Our starting design is a nanobody of 113 residues, set against the U6 snRNA-associated Sm-like protein LSm5 from Schistocerca. Every structure and effect we discuss is a prediction, with no binding measurements behind it.

Target sequence: MSASVATNPSTLLPLELVDKCIGSRIHIIMKNDKEIVGTLLGFDDFVNMLLEDVTEYESTPEGRRITKLDQILLNGNNITMLVPGGDMPDA

Starting nanobody: DVQLVESGGGLVQPGGSLRLSCAASESISRIGVLAWYRQGPGEQRELVAVIFSGGATFYADSVKGRFTISRDNAKNMVYLLMSNLRPEDTAVYYCNRDSNAPWGQGTQVTVSS

Predicted complex (target, then binder):
């Protein structure tokens, strides 16, 4: 868990930052090296996330695969990093 | 290692109702989110309804107002109450923890006149 949750009371909590992203674009890096960009609809304390208008980026032996999805439910256990904002550039 | 088993599907006339059940092999109070998906003939699987552990729910636009997802932590069950069913709701329905987890057998719902 690299940057998704902070438990130290003297620092800004990552959940507070995630809450400010509701309705906005968020960039998610998964443990399997997939990257997800979408509009955050909601999340829970386990950082499970529901996204819409999703673009999924996956590295394959044949190159980078880009997949569009209407909605996706992500389990917080599979998330490595959260980056507020921004689309990924096309390869 | 959570097993999720769907049941409650069947044949129903348009306008009818069904309640689907999802039985979990582990306590659902420790499972943060559960959702129902469906896959119609020749279609991609789609997210239908989501319930987070805190009780917040989300629905696909196509089912909003007709379907209700709920959880019963004491019975270790998640339900999908489907009302005012339409032929377009015909699909295999699946319960899962997220879009990337292994899929179960599902339960067939057929809506036909």
């Amino acid at each position: 868990m690299s940057a998704s949750v902070a438990t130290n009371p003297s620092t800004l909590l990552p959940l507070e930052l995630v809450d400010k992203c509701i309705g906005s674009r968020i960039h998610i890096i998964m443990k399997n090296d997939k990257e997800i960009v979408g509009t955050l609809l909601g999340f829970d304390d386990f950082v499970n996330m529901l996204l819409e208008d999703v673009t999924e980026y996956e590295s394959t032996p044949e190159g980078r695969r880009i997949t569009k999805l209407d909605q996706i439910l992500l389990n917080g256990n599979n998330i490595t990093m959260l980056v507020p904002g921004g689309d990924m550039p096309d390869a | 290692d959570v097993q999720l088993v769907e049941s409650g599907g069947g044949l129903v006339q348009p306008g009818g109702s069904l309640r689907l059940s999802c039985a979990a092999s582990e306590s659902i109070s420790r499972i943060g989110v559960l959702a129902w998906y469906r896959q119609g003939p020749g279609e991609q699987r789609e997210l239908v309804a989501v319930i987070f552990s805190g009780g917040a729910t989300f629905y696909a636009d196509s089912v909003k107002g007709r379907f209700t997802i709920s959880r019963d932590n004491a019975k270790n069950m998640v339900y999908l109450l489907m009302s005012n069913l339409r032929p377009e709701d015909t699909a295999v329905y699946y319960c899962n923890r997220d879009s990337n987890a292994p899929w179960g057998q599902g339960t067939q719902v057929t809506v036909s006149s």

Numbering runs sequentially along each chain, without an antibody scheme. The nanobody sits mainly on the target's strands. In CDR1, V33 touches target N48 and L73. In CDR2, V50 lies against target L50 and L73, F52 covers G42, F43, D44, N48 and L73, and F58 meets L41 and L50. In CDR3, D98 rests on target L73 and N75, while S99 pairs backbone to backbone with L73. All mutations are in the nanobody, and this design is our first lead.

## Candidate 1: D98N

We begin with D98N, which removes the charge from the CDR3 residue beside target L73 and N75. The predicted effect is strongly negative, and no reliable pose emerges. Since the shape hardly changes, the carboxylate itself probably matters.

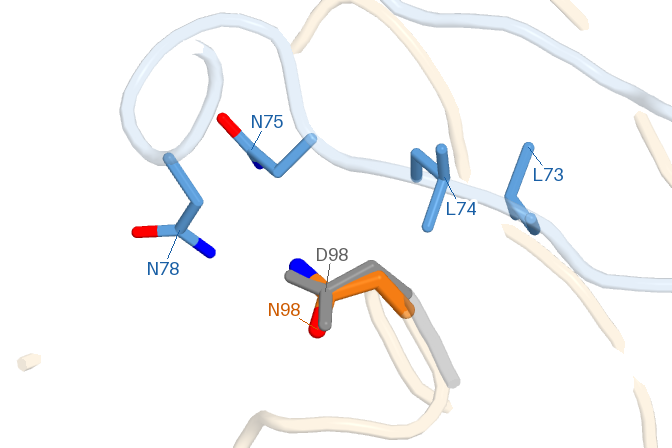
D98N laid onto the starting pose near target L73, N75 and N78, with the old side chain gray, the new one orange and target residues blue. The close-ups each come from a single predicted structure, whose polar contacts are dashed; the discussion ignores those that don't recur across predictions.

## Candidate 2: G32L+S53R

G32L+S53R enlarges two residues that graze target D44 and F46, with G32 also near N48. The pair underperforms badly in silico and cannot be placed with confidence. Crowding is plausible, though either mutation could be responsible.

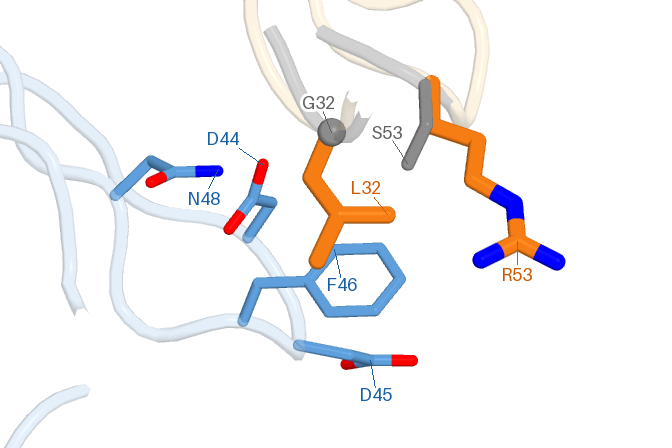
G32L+S53R laid onto the starting pose near target D44, F46 and N48.

## Candidate 3: S53T+S99V

Next comes S53T+S99V. S53 only brushes target D44 and F46; S99 touches I72 and hydrogen-bonds to L73's backbone through both backbone and side chain. This candidate is far more likely to bind, by the model, and becomes the current lead.

T53 packs against target F46 and bonds through its backbone to D44, while V99 keeps the backbone pairing. Nanobody A35 and Y37 now reach target L73, and L47 reaches Q71, although V50 leaves target L50. Valine's preference for extended backbones may help, but the mutations share the credit.

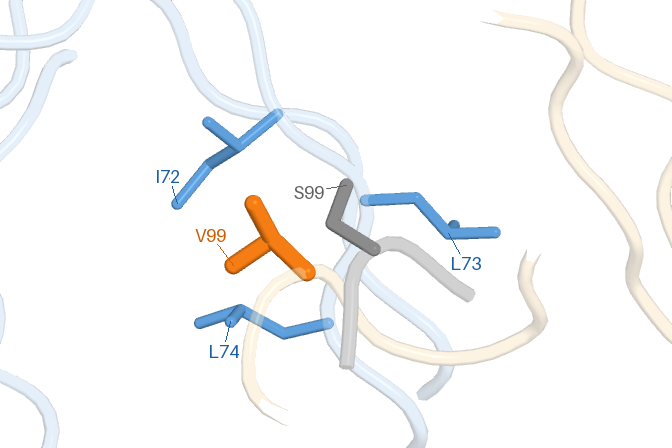
S99V beside target I72, L73 and L74.

## Candidate 4: D98Q+N100D

In the current lead, D98 touches target L74 and hydrogen-bonds to N78 and the backbone of N75, while N100 bonds to K34 and E56. D98Q+N100D moves the negative charge along the loop. The predicted effect is sharply negative, with no dependable pose. Both sets of polar contacts may be disturbed.

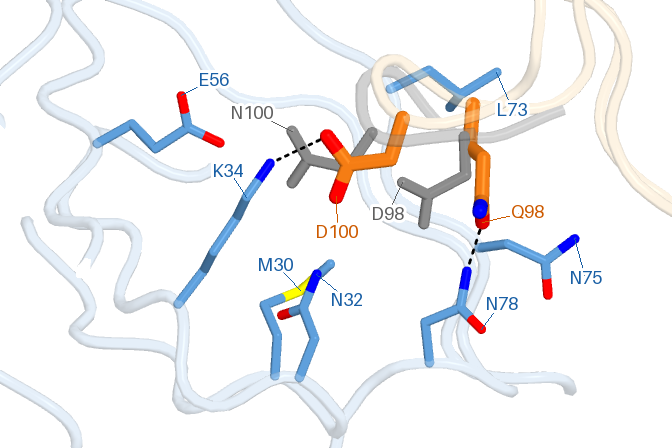
D98Q+N100D among target K34, E56, N75 and N78.

## Candidate 5: A35L

A35L enlarges a CDR1 residue resting against target L73. By the model, binding becomes much less likely, and the pose is uncertain. There is probably too little room for leucine.

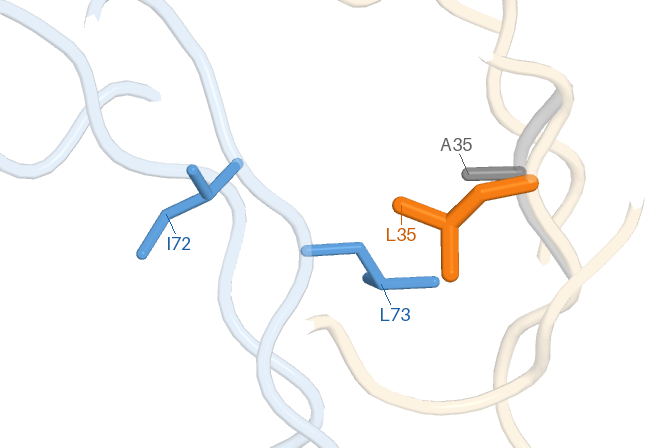
A35L laid onto the lead's pose beside target I72 and L73.

## Candidate 6: N100D

Now we take N100D alone, replacing the amide that bonds to target K34 and E56. It underperforms in silico. D100 forms a salt bridge with K34 but also brings a negative charge near E56. A neutral amide seems better suited to sitting between opposite charges.

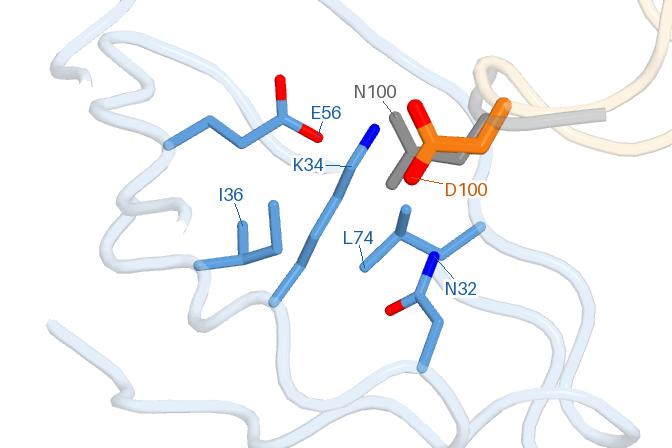
N100D near target K34 and E56.

## Candidate 7: V33A

V33A trims the CDR1 side chain touching target N48 and L73. It outperforms the current lead in silico and takes its place. A33 keeps N48 and gives up L73, while nanobody T53 gains a hydrogen bond to N48. The smaller residue may let the neighboring loop settle closer.

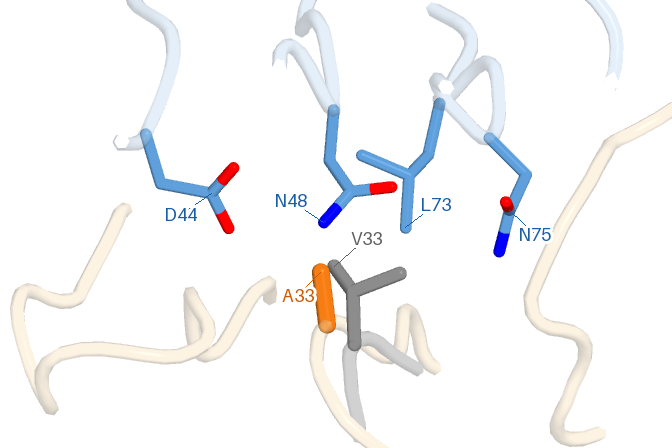
V33A near target D44, N48 and L73.

## Candidate 8: F52L+V99D

F52 covers target G42, F43 and D44, and V99 lies against I72 while pairing with L73. With F52L+V99D, the predicted effect is heavily negative. L52 no longer reaches G42. D99 adds a bond to L73's backbone, yet nanobody A35 and Y37 lose that residue. Losing the ring and putting a charge beside I72 could each be costly.

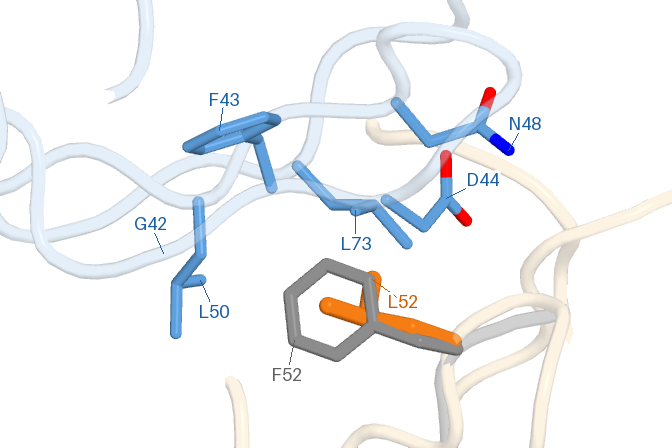
F52L facing target G42, F43 and D44.

## Candidate 9: R97K+N100R

R97K+N100R changes R97, at the fringe of target L73, L74 and N75, along with N100, which contacts K34 and E56. The candidate is much less likely to bind, by the model, and has no trustworthy pose. Arginine beside K34 could be repelled, but the lysine's part is unknown.

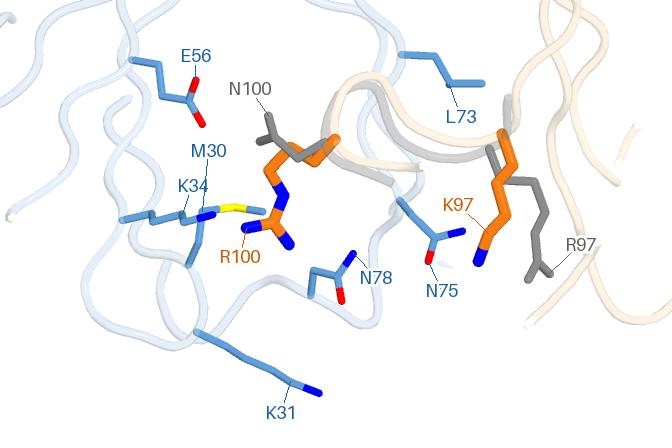
R97K+N100R among target K34, E56, L73 and N75.

## Candidate 10: F52A

F52A removes the ring over target G42, F43 and D44. In silico, it underperforms by a wide margin. A52 scarcely reaches D44, and nanobody T53 loses its bond to target N48. The ring appears to supply packing and to steady its neighbor.

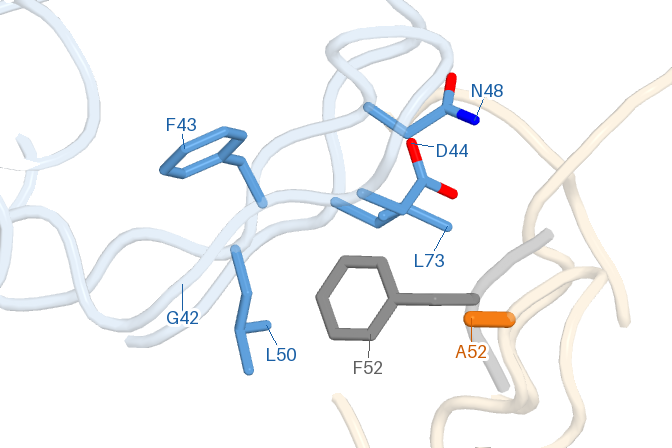
F52A facing target G42, F43, D44 and N48.

## Candidate 11: D98W

D98W puts a large aromatic where aspartate contacts target L74, N75 and N78. The predicted effect is large and negative, leaving no credible pose. Tryptophan probably fits this polar site poorly and cannot reproduce the carboxylate's bonds.

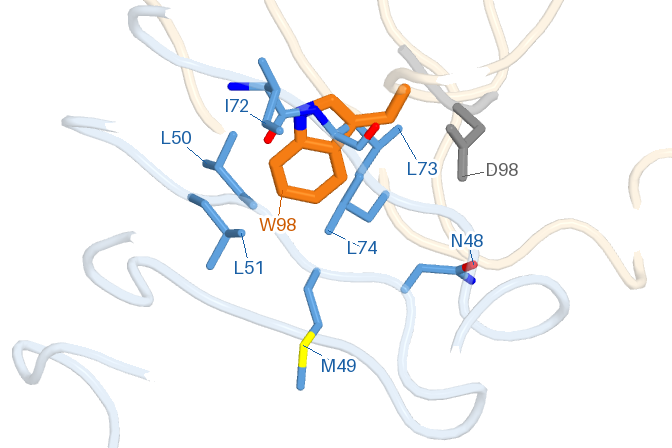
D98W laid onto the lead's pose near target I72, L73 and L74.

## Candidate 12: A33V+F52V

A33V+F52V restores valine beside target N48 and shortens the residue covering G42, F43 and D44. The model makes binding far less likely and settles on no firm pose. That fits the earlier preferences for alanine at 33 and a ring at 52.

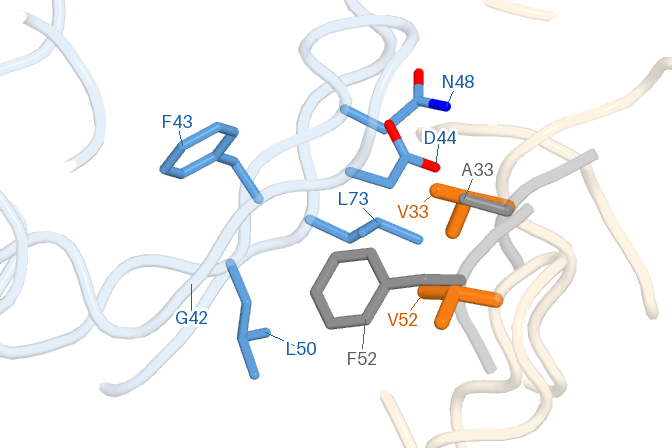
A33V+F52V near target G42, F43, D44 and N48.

## Candidate 13: T53S+F58Y

T53 bonds to target D44 and N48 and touches F46, while F58 lies against L41, L50 and Q71. We try T53S+F58Y. The predicted effect is about neutral, so the current lead stays. S53 keeps threonine's contacts, suggesting that the hydroxyl matters more than the methyl. Y58 retains only target L50, which nanobody V50 also regains.

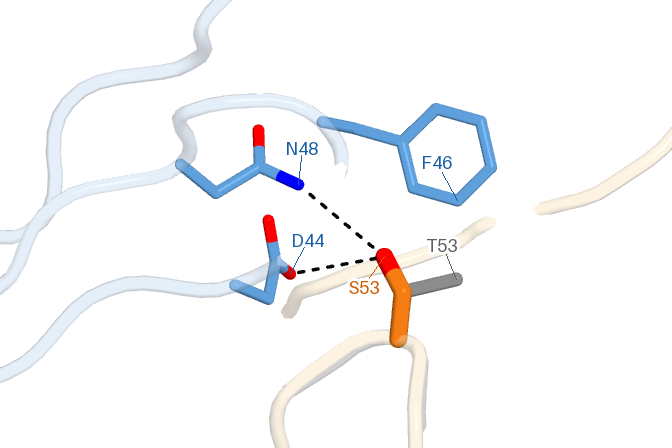
T53S beside target D44, F46 and N48.

## Candidate 14: D98G+N100E

D98G+N100E removes the side chain bonding to target N75 and N78, and places an acid by K34 and E56. It underperforms in silico. G98 makes only glancing contact, although nanobody R97 gains a backbone bond to target N75. E100 reaches target M30 and N32 and forms a salt bridge with K34, but sits near E56. Lost bonds and repulsion may outweigh these gains.

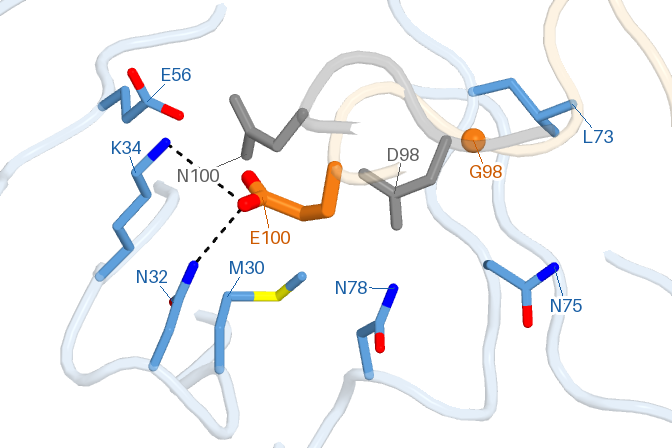
D98G+N100E among target N32, K34, E56 and N75.

## Candidate 15: F58R+D98N

F58R+D98N replaces the ring against target L41, L50 and Q71 and the acid by L74, N75 and N78. The predicted effect is strongly negative. R58 keeps L50 and bonds to L41's backbone; N98 holds N75 but loses L74 and N78. D98N is the likelier cause, given its effect alone on the starting design.

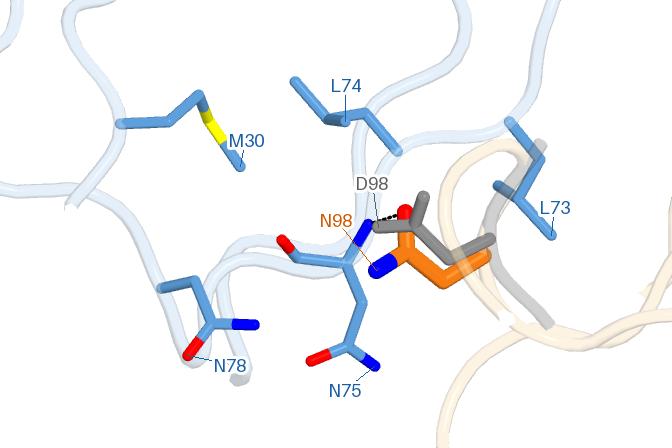
D98N near target L74, N75 and N78.

## Candidate 16: L34H+F58Y

Nanobody L34 has little contact with target L73, whereas F58 rests on L41, L50 and Q71. L34H+F58Y is about as likely to bind as the current lead, by the model, and is not carried forward. H34 remains peripheral, and Y58 keeps the ring's contacts while adding a hydrogen bond to Q71. That bond brings no evident net gain.

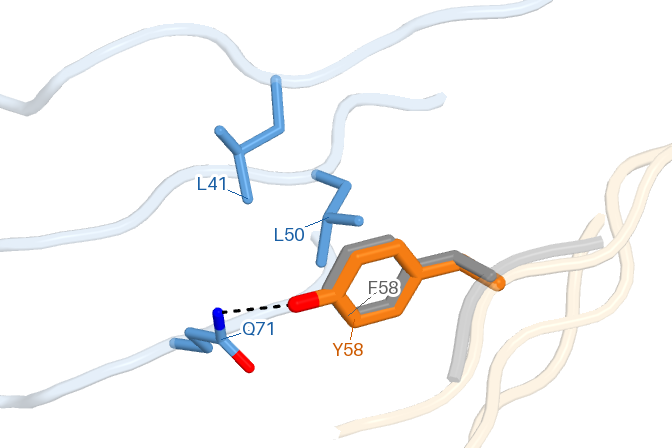
F58Y against target L41, L50 and Q71.

## Candidate 17: L34M+F52W

L34M+F52W alters the same peripheral residue near target L73 and enlarges the ring over G42, F43 and D44. The pair greatly underperforms in silico. M34 stays peripheral, while W52 trades target G42 for L50. Nanobody T53 loses its backbone bond to target D44 and its bond to N48, so the larger ring may be displacing CDR2.

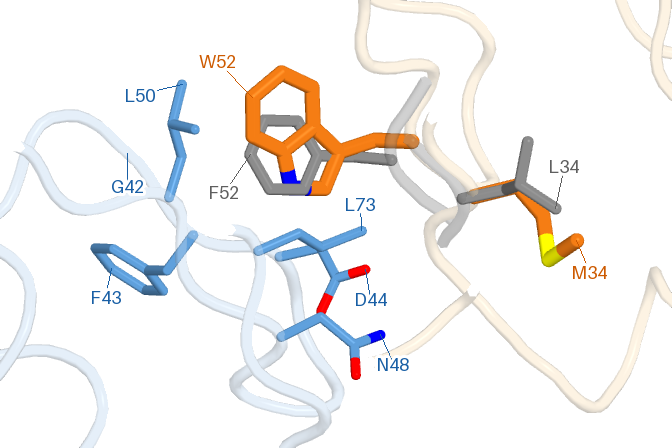
L34M+F52W near target G42, F43, D44, L50 and L73.

## Candidate 18: A33L+T53I

A33 touches target N48, and T53 contacts D44, F46 and N48. A33L+T53I makes both larger and more hydrophobic. Binding is much less likely, by the model, with no convincing pose. Crowding at 33 and the missing hydroxyl at 53 are both plausible explanations.

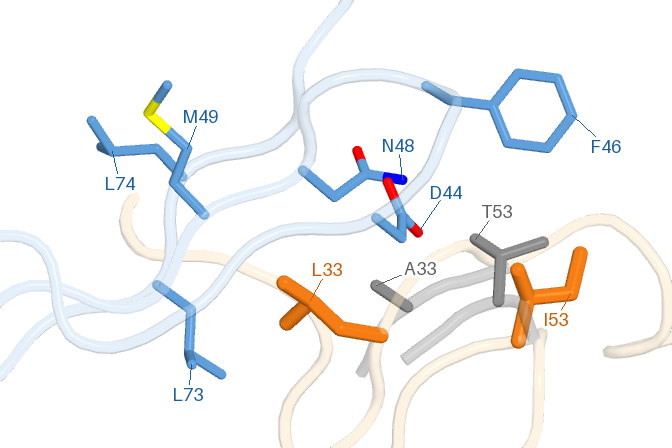
A33L+T53I among target D44, F46 and N48.

## Candidate 19: F58K

F58K replaces the ring against target L41, L50 and Q71 with a flexible, charged side chain. It performs on a par with the current lead in silico, and the lead stays. K58 keeps only L50, so the other contacts appear dispensable.

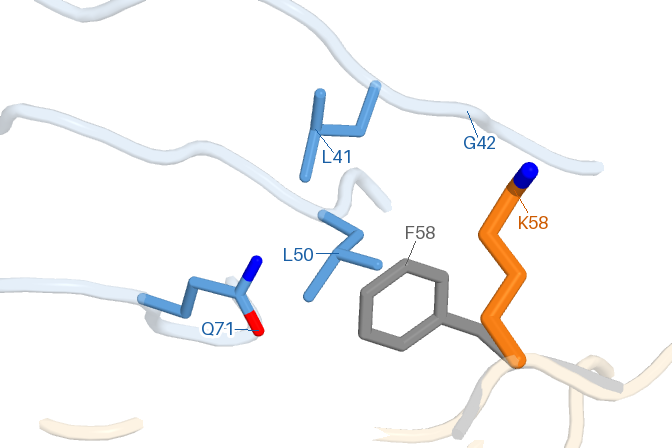
F58K near target L41, L50 and Q71.

## What this target wants

The best design is candidate 7, carrying V33A+S53T+S99V. It far outperforms the start in silico, and its interface is predicted with confidence.

Final nanobody: DVQLVESGGGLVQPGGSLRLSCAASESISRIGALAWYRQGPGEQRELVAVIFTGGATFYADSVKGRFTISRDNAKNMVYLLMSNLRPEDTAVYYCNRDVNAPWGQGTQVTVSS

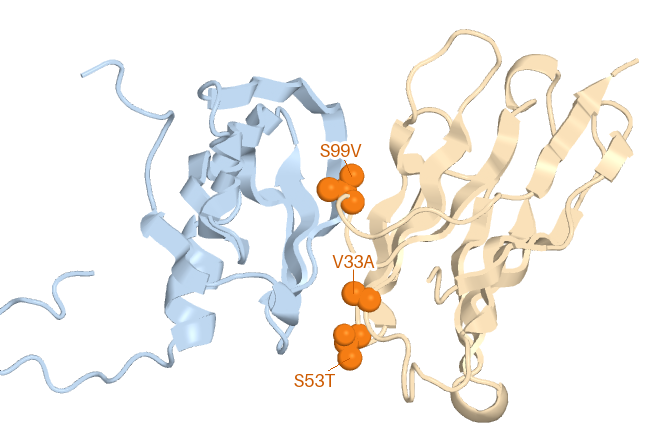
The final complex, with the target pale blue, the nanobody pale orange and side chains that differ from the start as orange spheres.

The predictions favor a nanobody gathered around target L73, with V99 pairing with its backbone, Y37 hydrogen-bonding to it, and A35 and V50 packing against it. Nanobody L47 adds contact with target L50, Q71 and I72. Positions 33 and 35 do best as alanine. CDR2 favors phenylalanine at 52, over target G42, F43 and D44, and a small hydroxyl-bearing residue at 53 for D44 and N48. CDR3 favors aspartate at 98 for target N75 and N78, and neutral asparagine at 100 between K34 and E56.

Position 58 is more forgiving, accepting tyrosine or lysine. What the predictions advise against is bulk at 33 or 35, a smaller or larger side chain at 52, replacing D98, and a charge at 100, even one that makes a salt bridge.